The nanobody covered a mixed surface on nuclear transport factor 2 from Cyanophyceae, where helices, strands and loops met. The strands contributed mostly nonpolar side chains, while the helices and loops set glutamates and glutamines among leucines, prolines and aromatic rings.

The target sequence was: MTTTTYQTPILPDLTVPVVMGYFRSLNAGDCPQTAQYFAPYGELHPPFQGGIVGVEAIEAYLEAEAQSLTCFPEQATVQTAGDGCQLVQVRGHVKTPHFSVPVAWTFNLNSQSQIERVEIRLLASPEQLLELQQFG

The nanobody (VHH) binder started as: EVQLVESGGGVVQPGGSLRLSCAASGFTLSNSVLYWYRQAAGIERELIATIWSPDYIAYVDSVKGRFTISRDNSENTMYLQMNSLRAEDTGLYYCARATSVFSPRKYWGQGTLVTVSS

Computed backbone of the complex, before any changes:
Amino acid sequence: MTTTTYQTPILPDLTVPVVMGYFRSLNAGDCPQTAQYFAPYGELHPPFQGGIVGVEAIEAYLEAEAQSLTCFPEQATVQTAGDGCQLVQVRGHVKTPHFSVPVAWTFNLNSQSQIERVEIRLLASPEQLLELQQFG
Amino acid sequence: EVQLVESGGGVVQPGGSLRLSCAASGFTLSNSVLYWYRQAAGIERELIATIWSPDYIAYVDSVKGRFTISRDNSENTMYLQMNSLRAEDTGLYYCARATSVFSPRKYWGQGTLVTVSS
């Protein structure tokens, strides 16, 4: 049986346009567009690193570090606050030329649907990650 | 300029110990994804240990329990403590750095030679 056949963003019944746009532009290698989904002082938090703050810094980071990876969001949950801010939790995996790893994204969206913060977490043990890197 | 310089290699008898150092310049180790690799003659480099955060350290089975990776952020230096050394541990030892787990590029030191022989 197939597990996940989708190469595109979040399932339709959990659609959040800015999050879908983020994954679509990132997977297309469009780093300027990907950075534009962030609020002016929005934050990108890659695994095991300090946060990258601001649209220009995020664009530069994506140009340098994210060009060889493809994100496969598979499941999402959305919580919406009374003021319209949203918490979107996505699970899926990331594929590079050398390995694939399960990942969780946590998006904090402001009331204007801009990304205030996205935190990226690997869903693998240290031993699993080392094993994945041995062939890279 | 980003540089990694390994030191501490040498000749040691089986069962002995060595501590390797990896001194970094041009960047801060505390925000880096760090690795130790080794290369025996005629073999591809093999990843032997990682330290990605204080709570995210892993070793391959062949060195687990004998080698300990650590990082001293005040000295901007990573270490590999190697105990109970065996002849098959002989090789060039390299440290490596990536700016993220997903980075396509690693920055390498030039290596330090470890020879385990009677």

All structures and binding outcomes here came from computation, and none was measured. Residues are numbered sequentially along each chain, without an antibody numbering scheme. Each mutant was made from the running best and compared with it.

The first mutant, Y56K+F102Y+P104N, ranked worse than the start. In the starting binder, Tyr56 of CDR2 lay against target Phe48, Ser125, Pro126 and Leu129 and hydrogen-bonded to the backbone of Ala124 and Ser125. Phe102 of CDR3 nestled among target Pro47, Leu69, Val94, Thr96, Val101 and Leu122, while binder Pro104 only grazed target Ser68. The mutant could not be placed reliably, so disruption of the two aromatic sites was only a plausible cause.

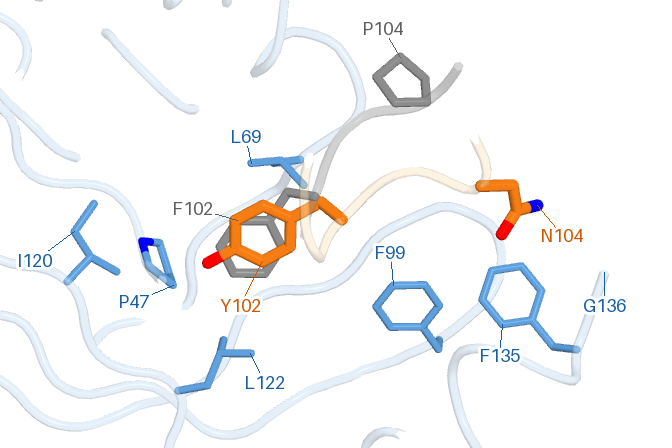
F102Y+P104N, with old side chains gray, new ones orange, and target residues including Pro47, Leu69 and Leu122 blue. These views use one predicted model apiece and draw its polar contacts as dashes; the text follows the consensus of the predictions, so the two can differ.

Y56M+F102A+S103Y was predicted to bind more weakly. It removed both of those rings and added one at CDR3 position 103, where serine had scarcely reached target Glu65. No dependable pose emerged, but alanine would be expected to leave much of the nonpolar site unfilled.

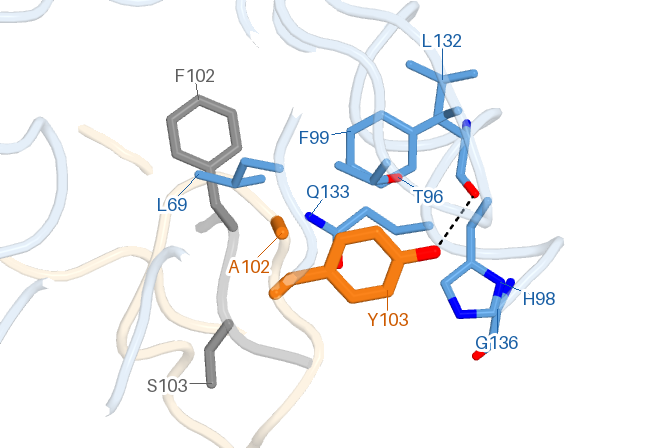
F102A+S103Y with target Leu69, Thr96, His98 and Phe99.

The calculation disfavored W52I+Y56L+S103R. The binder's Trp52, in CDR2, had covered target Phe48, Leu129 and Gln133 alongside Tyr56. Two branched side chains probably offered less surface than these broad rings, although the mutant's placement was uncertain.

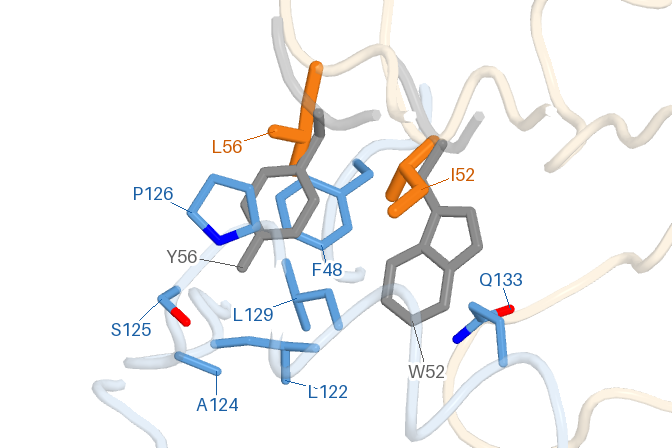
W52I+Y56L with target Phe48, Pro126, Leu129 and Gln133.

W52L+A58F ranked worse. Besides shrinking position 52, it put a ring where the small Ala58 of CDR2 had fitted against target Pro126 and Leu130. Lost contact or crowding could have been responsible, and there was no trustworthy pose to distinguish them.

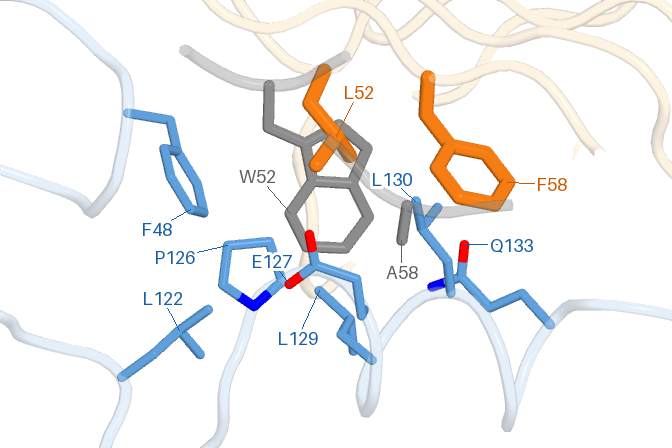
W52L+A58F with target Phe48, Pro126 and Leu130.

F102N+S103K was predicted to bind far more weakly. Its geometry was unresolved, but CDR2 was untouched, which implicated CDR3. Asparagine is a poor substitute for a buried phenyl ring, because its amide gives up water and finds few hydrogen-bond partners among leucines and valines. The added lysine may also have contributed.

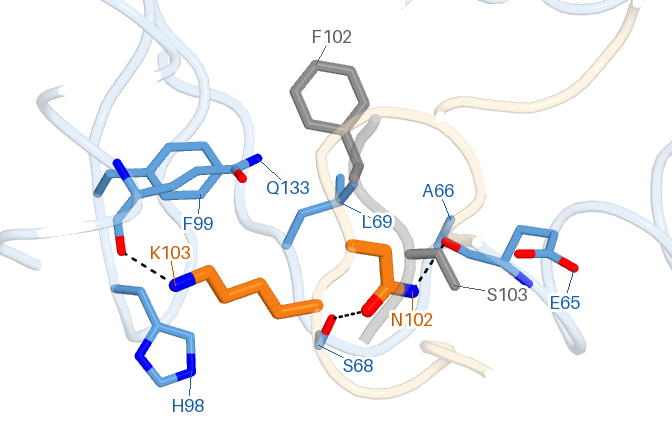
F102N+S103K with target Glu65, Leu69 and Phe99.

N31S+Y56R+V101I ranked about the same and was not kept. Binder Arg56 still met target Phe48 and Pro126 but lacked the tyrosine's hydrogen bonds. In CDR3, Val101 had touched target Phe48 and Leu122, whereas isoleucine reached Leu122, Leu129 and Gln133. The CDR1 swap at 31 gave up faint contact with target Gln49 and Gly50. Elsewhere, binder Leu47 gained a backbone hydrogen bond to target Gln134, and binder Thr99 lost one to Gln49. Gains and losses may have cancelled.

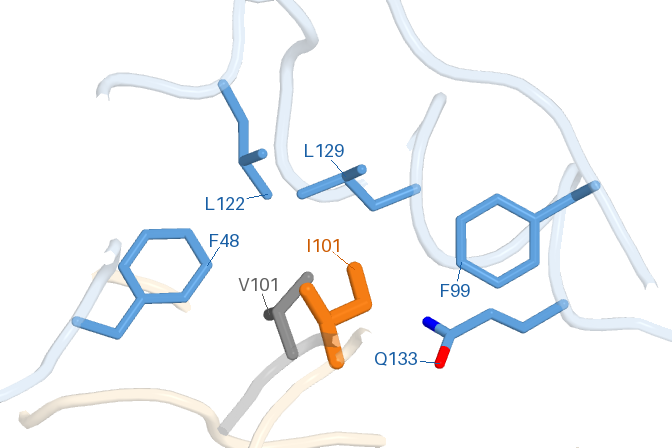
V101I with target Phe48, Leu122, Leu129 and Gln133.

I57P+V101T+S103M was strongly disfavored. Ile57 of CDR2 had hardly met target Pro126, but proline restricts the backbone and could have displaced its neighbors. Threonine at 101 brought a hydroxyl to a position with nonpolar partners. Without a reliable pose, both explanations remained conjecture.

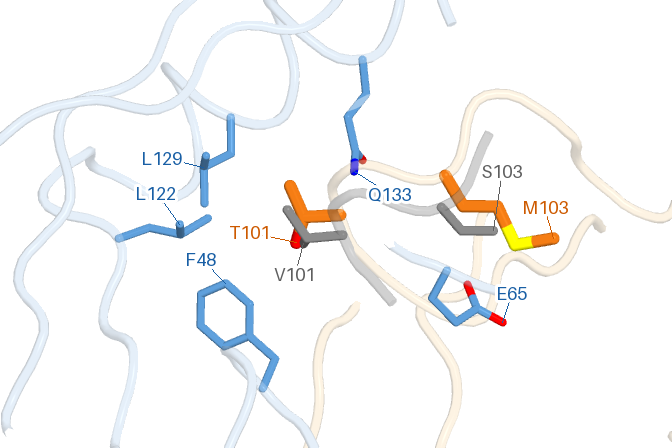
V101T+S103M with target Phe48, Glu65 and Leu122.

I57V+S100G+F102W ranked better and became the running best. Binder Trp102 occupied the phenylalanine's site, against target Pro47, Leu69, Val94, Val101 and Leu122, though no longer Thr96. Binder positions 57 and 100 made only marginal contact before and after. The binder's Leu47 gained a backbone hydrogen bond to target Gln134, and its Val101 left target Phe48. The larger ring may have filled the site better, but no swap was tested alone.

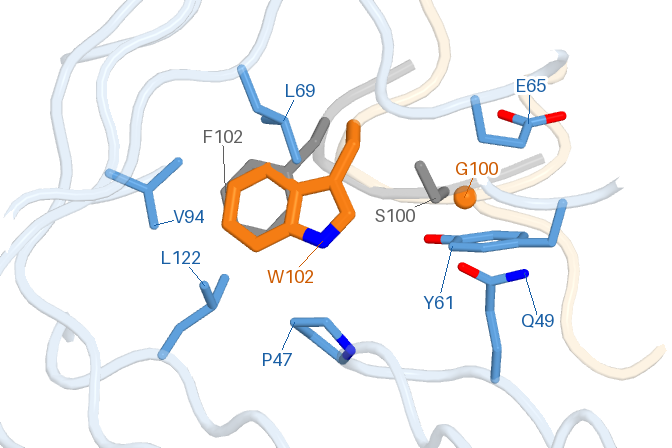
S100G+F102W with target Pro47, Glu65, Leu69, Val94 and Leu122.

For Y35E+Y56R+A58R, much weaker binding was predicted. Tyr35 of CDR1 had rested on target Gln133, and binder Tyr56 and Ala58 had shared target Pro126. The mutant found no convincing placement, perhaps because burying the new charges in these close-fitting positions cost too much.

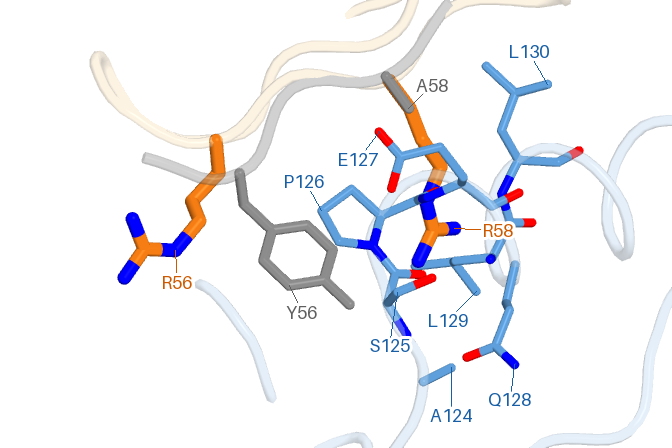
Y56R+A58R laid onto the earlier design's pose, with target Pro126, Glu127 and Leu130.

W52Y+G100S was predicted to bind more tightly and was carried forward. Binder Tyr52 kept the tryptophan's contact with target Phe48 and Leu129 and added hydrogen bonds to Gln133 and the backbone of Leu130. The restored Ser100 now hydrogen-bonded to target Glu65. Binder Ser53 and Val101 also settled against target Phe48, and binder Ala58 against Glu127. Tyrosine plausibly suited this spot by offering a ring to the nonpolar side chains and a hydroxyl to the polar groups, although the serine could share the credit.

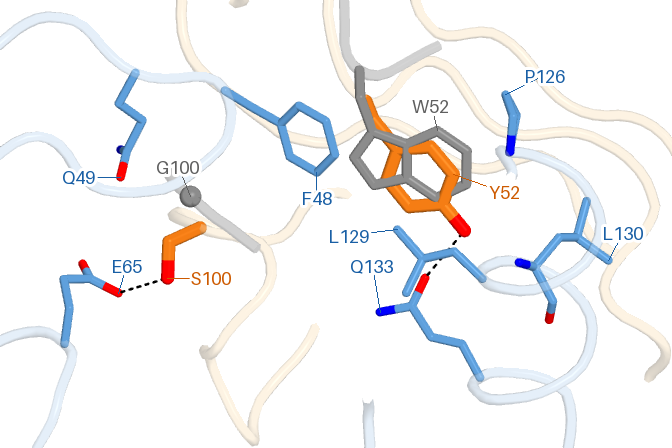
W52Y+G100S with target Phe48, Glu65, Leu130 and Gln133.

T50R+Y56L+T99R ranked far worse. Thr99 of CDR3 had hydrogen-bonded to target Glu65 and, through its own backbone, to Gln49, while Thr50 of CDR2 sat just within reach of target Leu130. Arginine near a glutamate can look attractive, but these positions may have lacked room for it. The ring at 56 was gone too, and the pose was too uncertain to separate the causes.

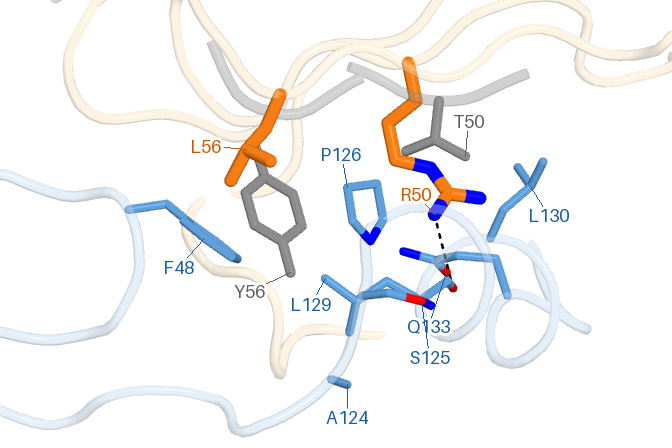
T50R+Y56L with target Phe48, Pro126 and Leu130.

S53T+S103N left the ranking essentially unchanged and was set aside. Threonine at CDR2 position 53 touched target Phe48 as serine had, and binder Asn103 formed a hydrogen bond to target Glu65. The binder's Asn31 gained a backbone hydrogen bond to target Gln49, and its Pro104 leaned on His98 of the target. The contacts did not explain why these additions brought no benefit.

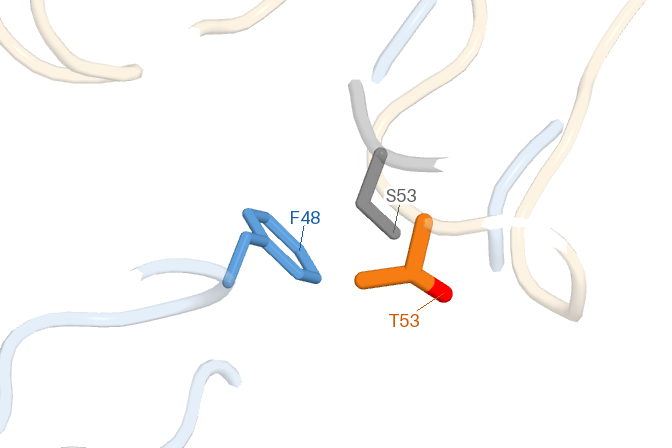
S53T with target Phe48.

The calculation was roughly indifferent to Y56F+S103H+P104Y, so the running best stayed. Binder Phe56 retained contact with target Phe48, Ser125 and Pro126 but lost the hydrogen bond to Ala124. Binder His103 bonded to target Glu65 and the Ala64 backbone, while position 104 traded a backbone hydrogen bond to target His98 for packing against it. Either the hydroxyl at 56 mattered little or the new bonds compensated.

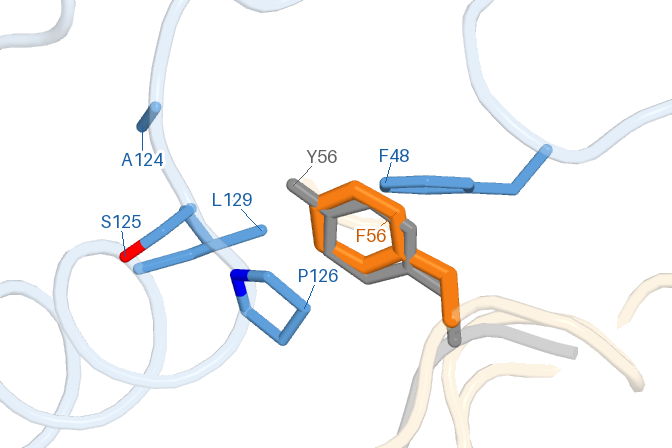
Y56F with target Phe48, Ala124, Ser125 and Pro126.

Y35F+Y56L+Y59G was disfavored. Without its hydroxyl, binder position 35 lost a hydrogen bond to target Gln133. Binder Leu56 reached target Phe48 and Pro126 but neither Ala124 nor Ser125, and binder Ser53 slipped off Phe48. Position 59 stayed peripheral, though glycine could have loosened CDR2. The lost contacts at 35 and 56 offered a likely explanation.

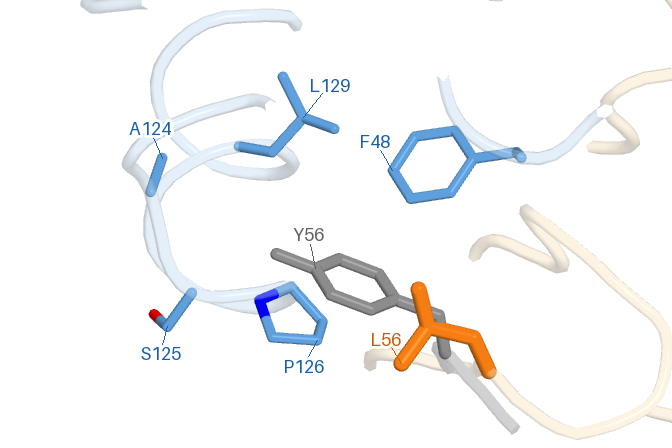
Y56L with target Phe48, Ala124, Ser125 and Pro126.

Y52G+S53N+V101L was predicted to bind far more weakly. Glycine left binder position 52 with only a trace of contact with target Phe48 and no hydrogen bonds, and the binder's Tyr56 lost its bond to target Ala124. Binder Asn53 gained a backbone-to-backbone bond with target Phe48, and Leu101 of the binder kept most of the valine's partners. The missing ring therefore seemed the likeliest cause, although it was not isolated.

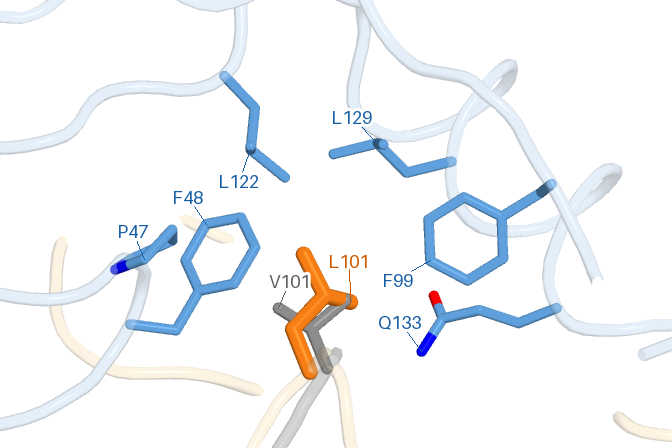
V101L with target Pro47, Phe48, Leu122 and Gln133.

S53F+Y56L+W102L ranked worse. Binder Leu102 kept target Leu69 and Leu122 but exchanged Pro47, Val94 and Val101 for Thr96 and Phe99. The binder's Phe53 met target Gln49 instead of Phe48, and its Leu56 again missed the target backbone. Hydrogen bonds elsewhere were both made and broken. Leucine appeared to be an incomplete stand-in for the rings, despite being nonpolar.

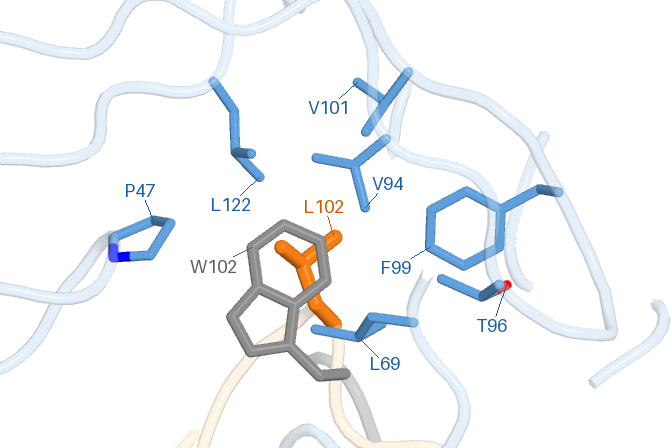
W102L with target Pro47, Leu69, Val94, Phe99 and Leu122.

The calculation favored N31Q+T50L+S103N, which became the running best. Binder Leu50 pressed against target Leu130, which threonine had scarcely reached, and Asn103 of the binder hydrogen-bonded to target Glu65. Binder Gln31 remained at the margin, near target Gln49. The binder's Tyr56 regained target Leu129 and the Ser125 backbone bond, while its Leu47 and Tyr52 lost their contacts with Leu130. Because S103N had appeared in a neutral mutant, better nonpolar packing at 50 was an appealing but unproven explanation.

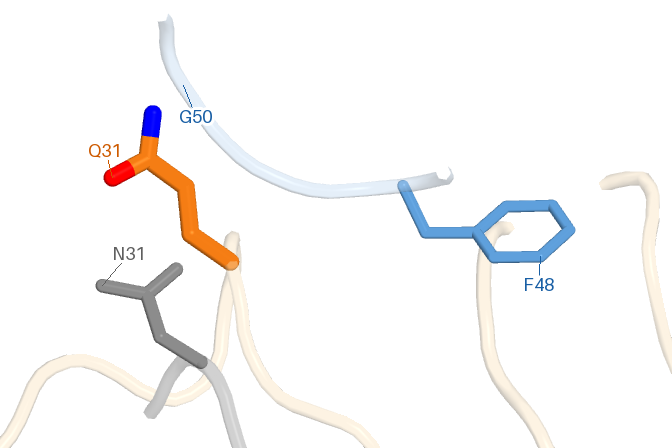
N31Q with target Phe48 and Gly50.

That mutant was the overall best. It carried N31Q+T50L+W52Y+I57V+F102W+S103N relative to the start, ranked far better than the start, and had a confidently predicted interface.

Its sequence was: EVQLVESGGGVVQPGGSLRLSCAASGFTLSQSVLYWYRQAAGIERELIALIYSPDYVAYVDSVKGRFTISRDNSENTMYLQMNSLRAEDTGLYYCARATSVWNPRKYWGQGTLVTVSS

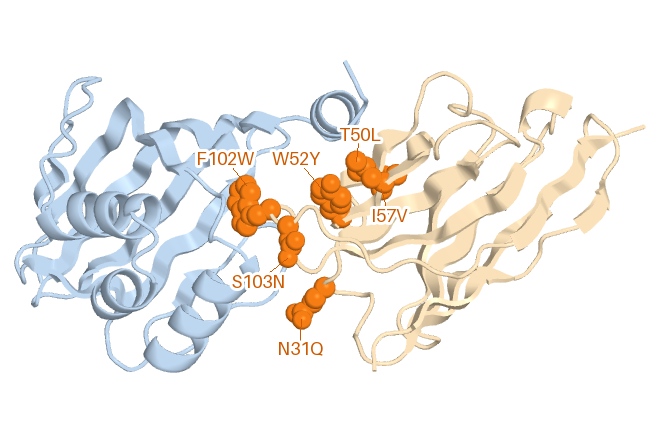
The whole final complex, with the target pale blue, the binder pale orange, and side chains that differ from the start as orange spheres.

For this target, the predictions favored a binder built around aromatic side chains at 52, 56 and 102. Tryptophan at 102 occupied the site lined by target Pro47, Leu69, Val94 and Leu122. Tyrosines at 52 and 56 covered target Phe48 and Leu129 while bonding to nearby polar groups, although phenylalanine and arginine at 56 were each tolerated in one combination. Around them, the favored binder had nonpolar Leu50 and small Ala58 against target Leu130, a nonpolar residue at 101, and Tyr35 bonded to target Gln133. Its compact polar Thr99, Ser100 and Asn103 all bonded to target Glu65.

The predictions disfavored mutants that put small or aliphatic residues in place of the central rings, polar ones at 101 or 102, proline at 57, or charges at 35, 50, 58 and 99. Since the swaps always came in groups, these preferences were firmer for the combinations than for any single position.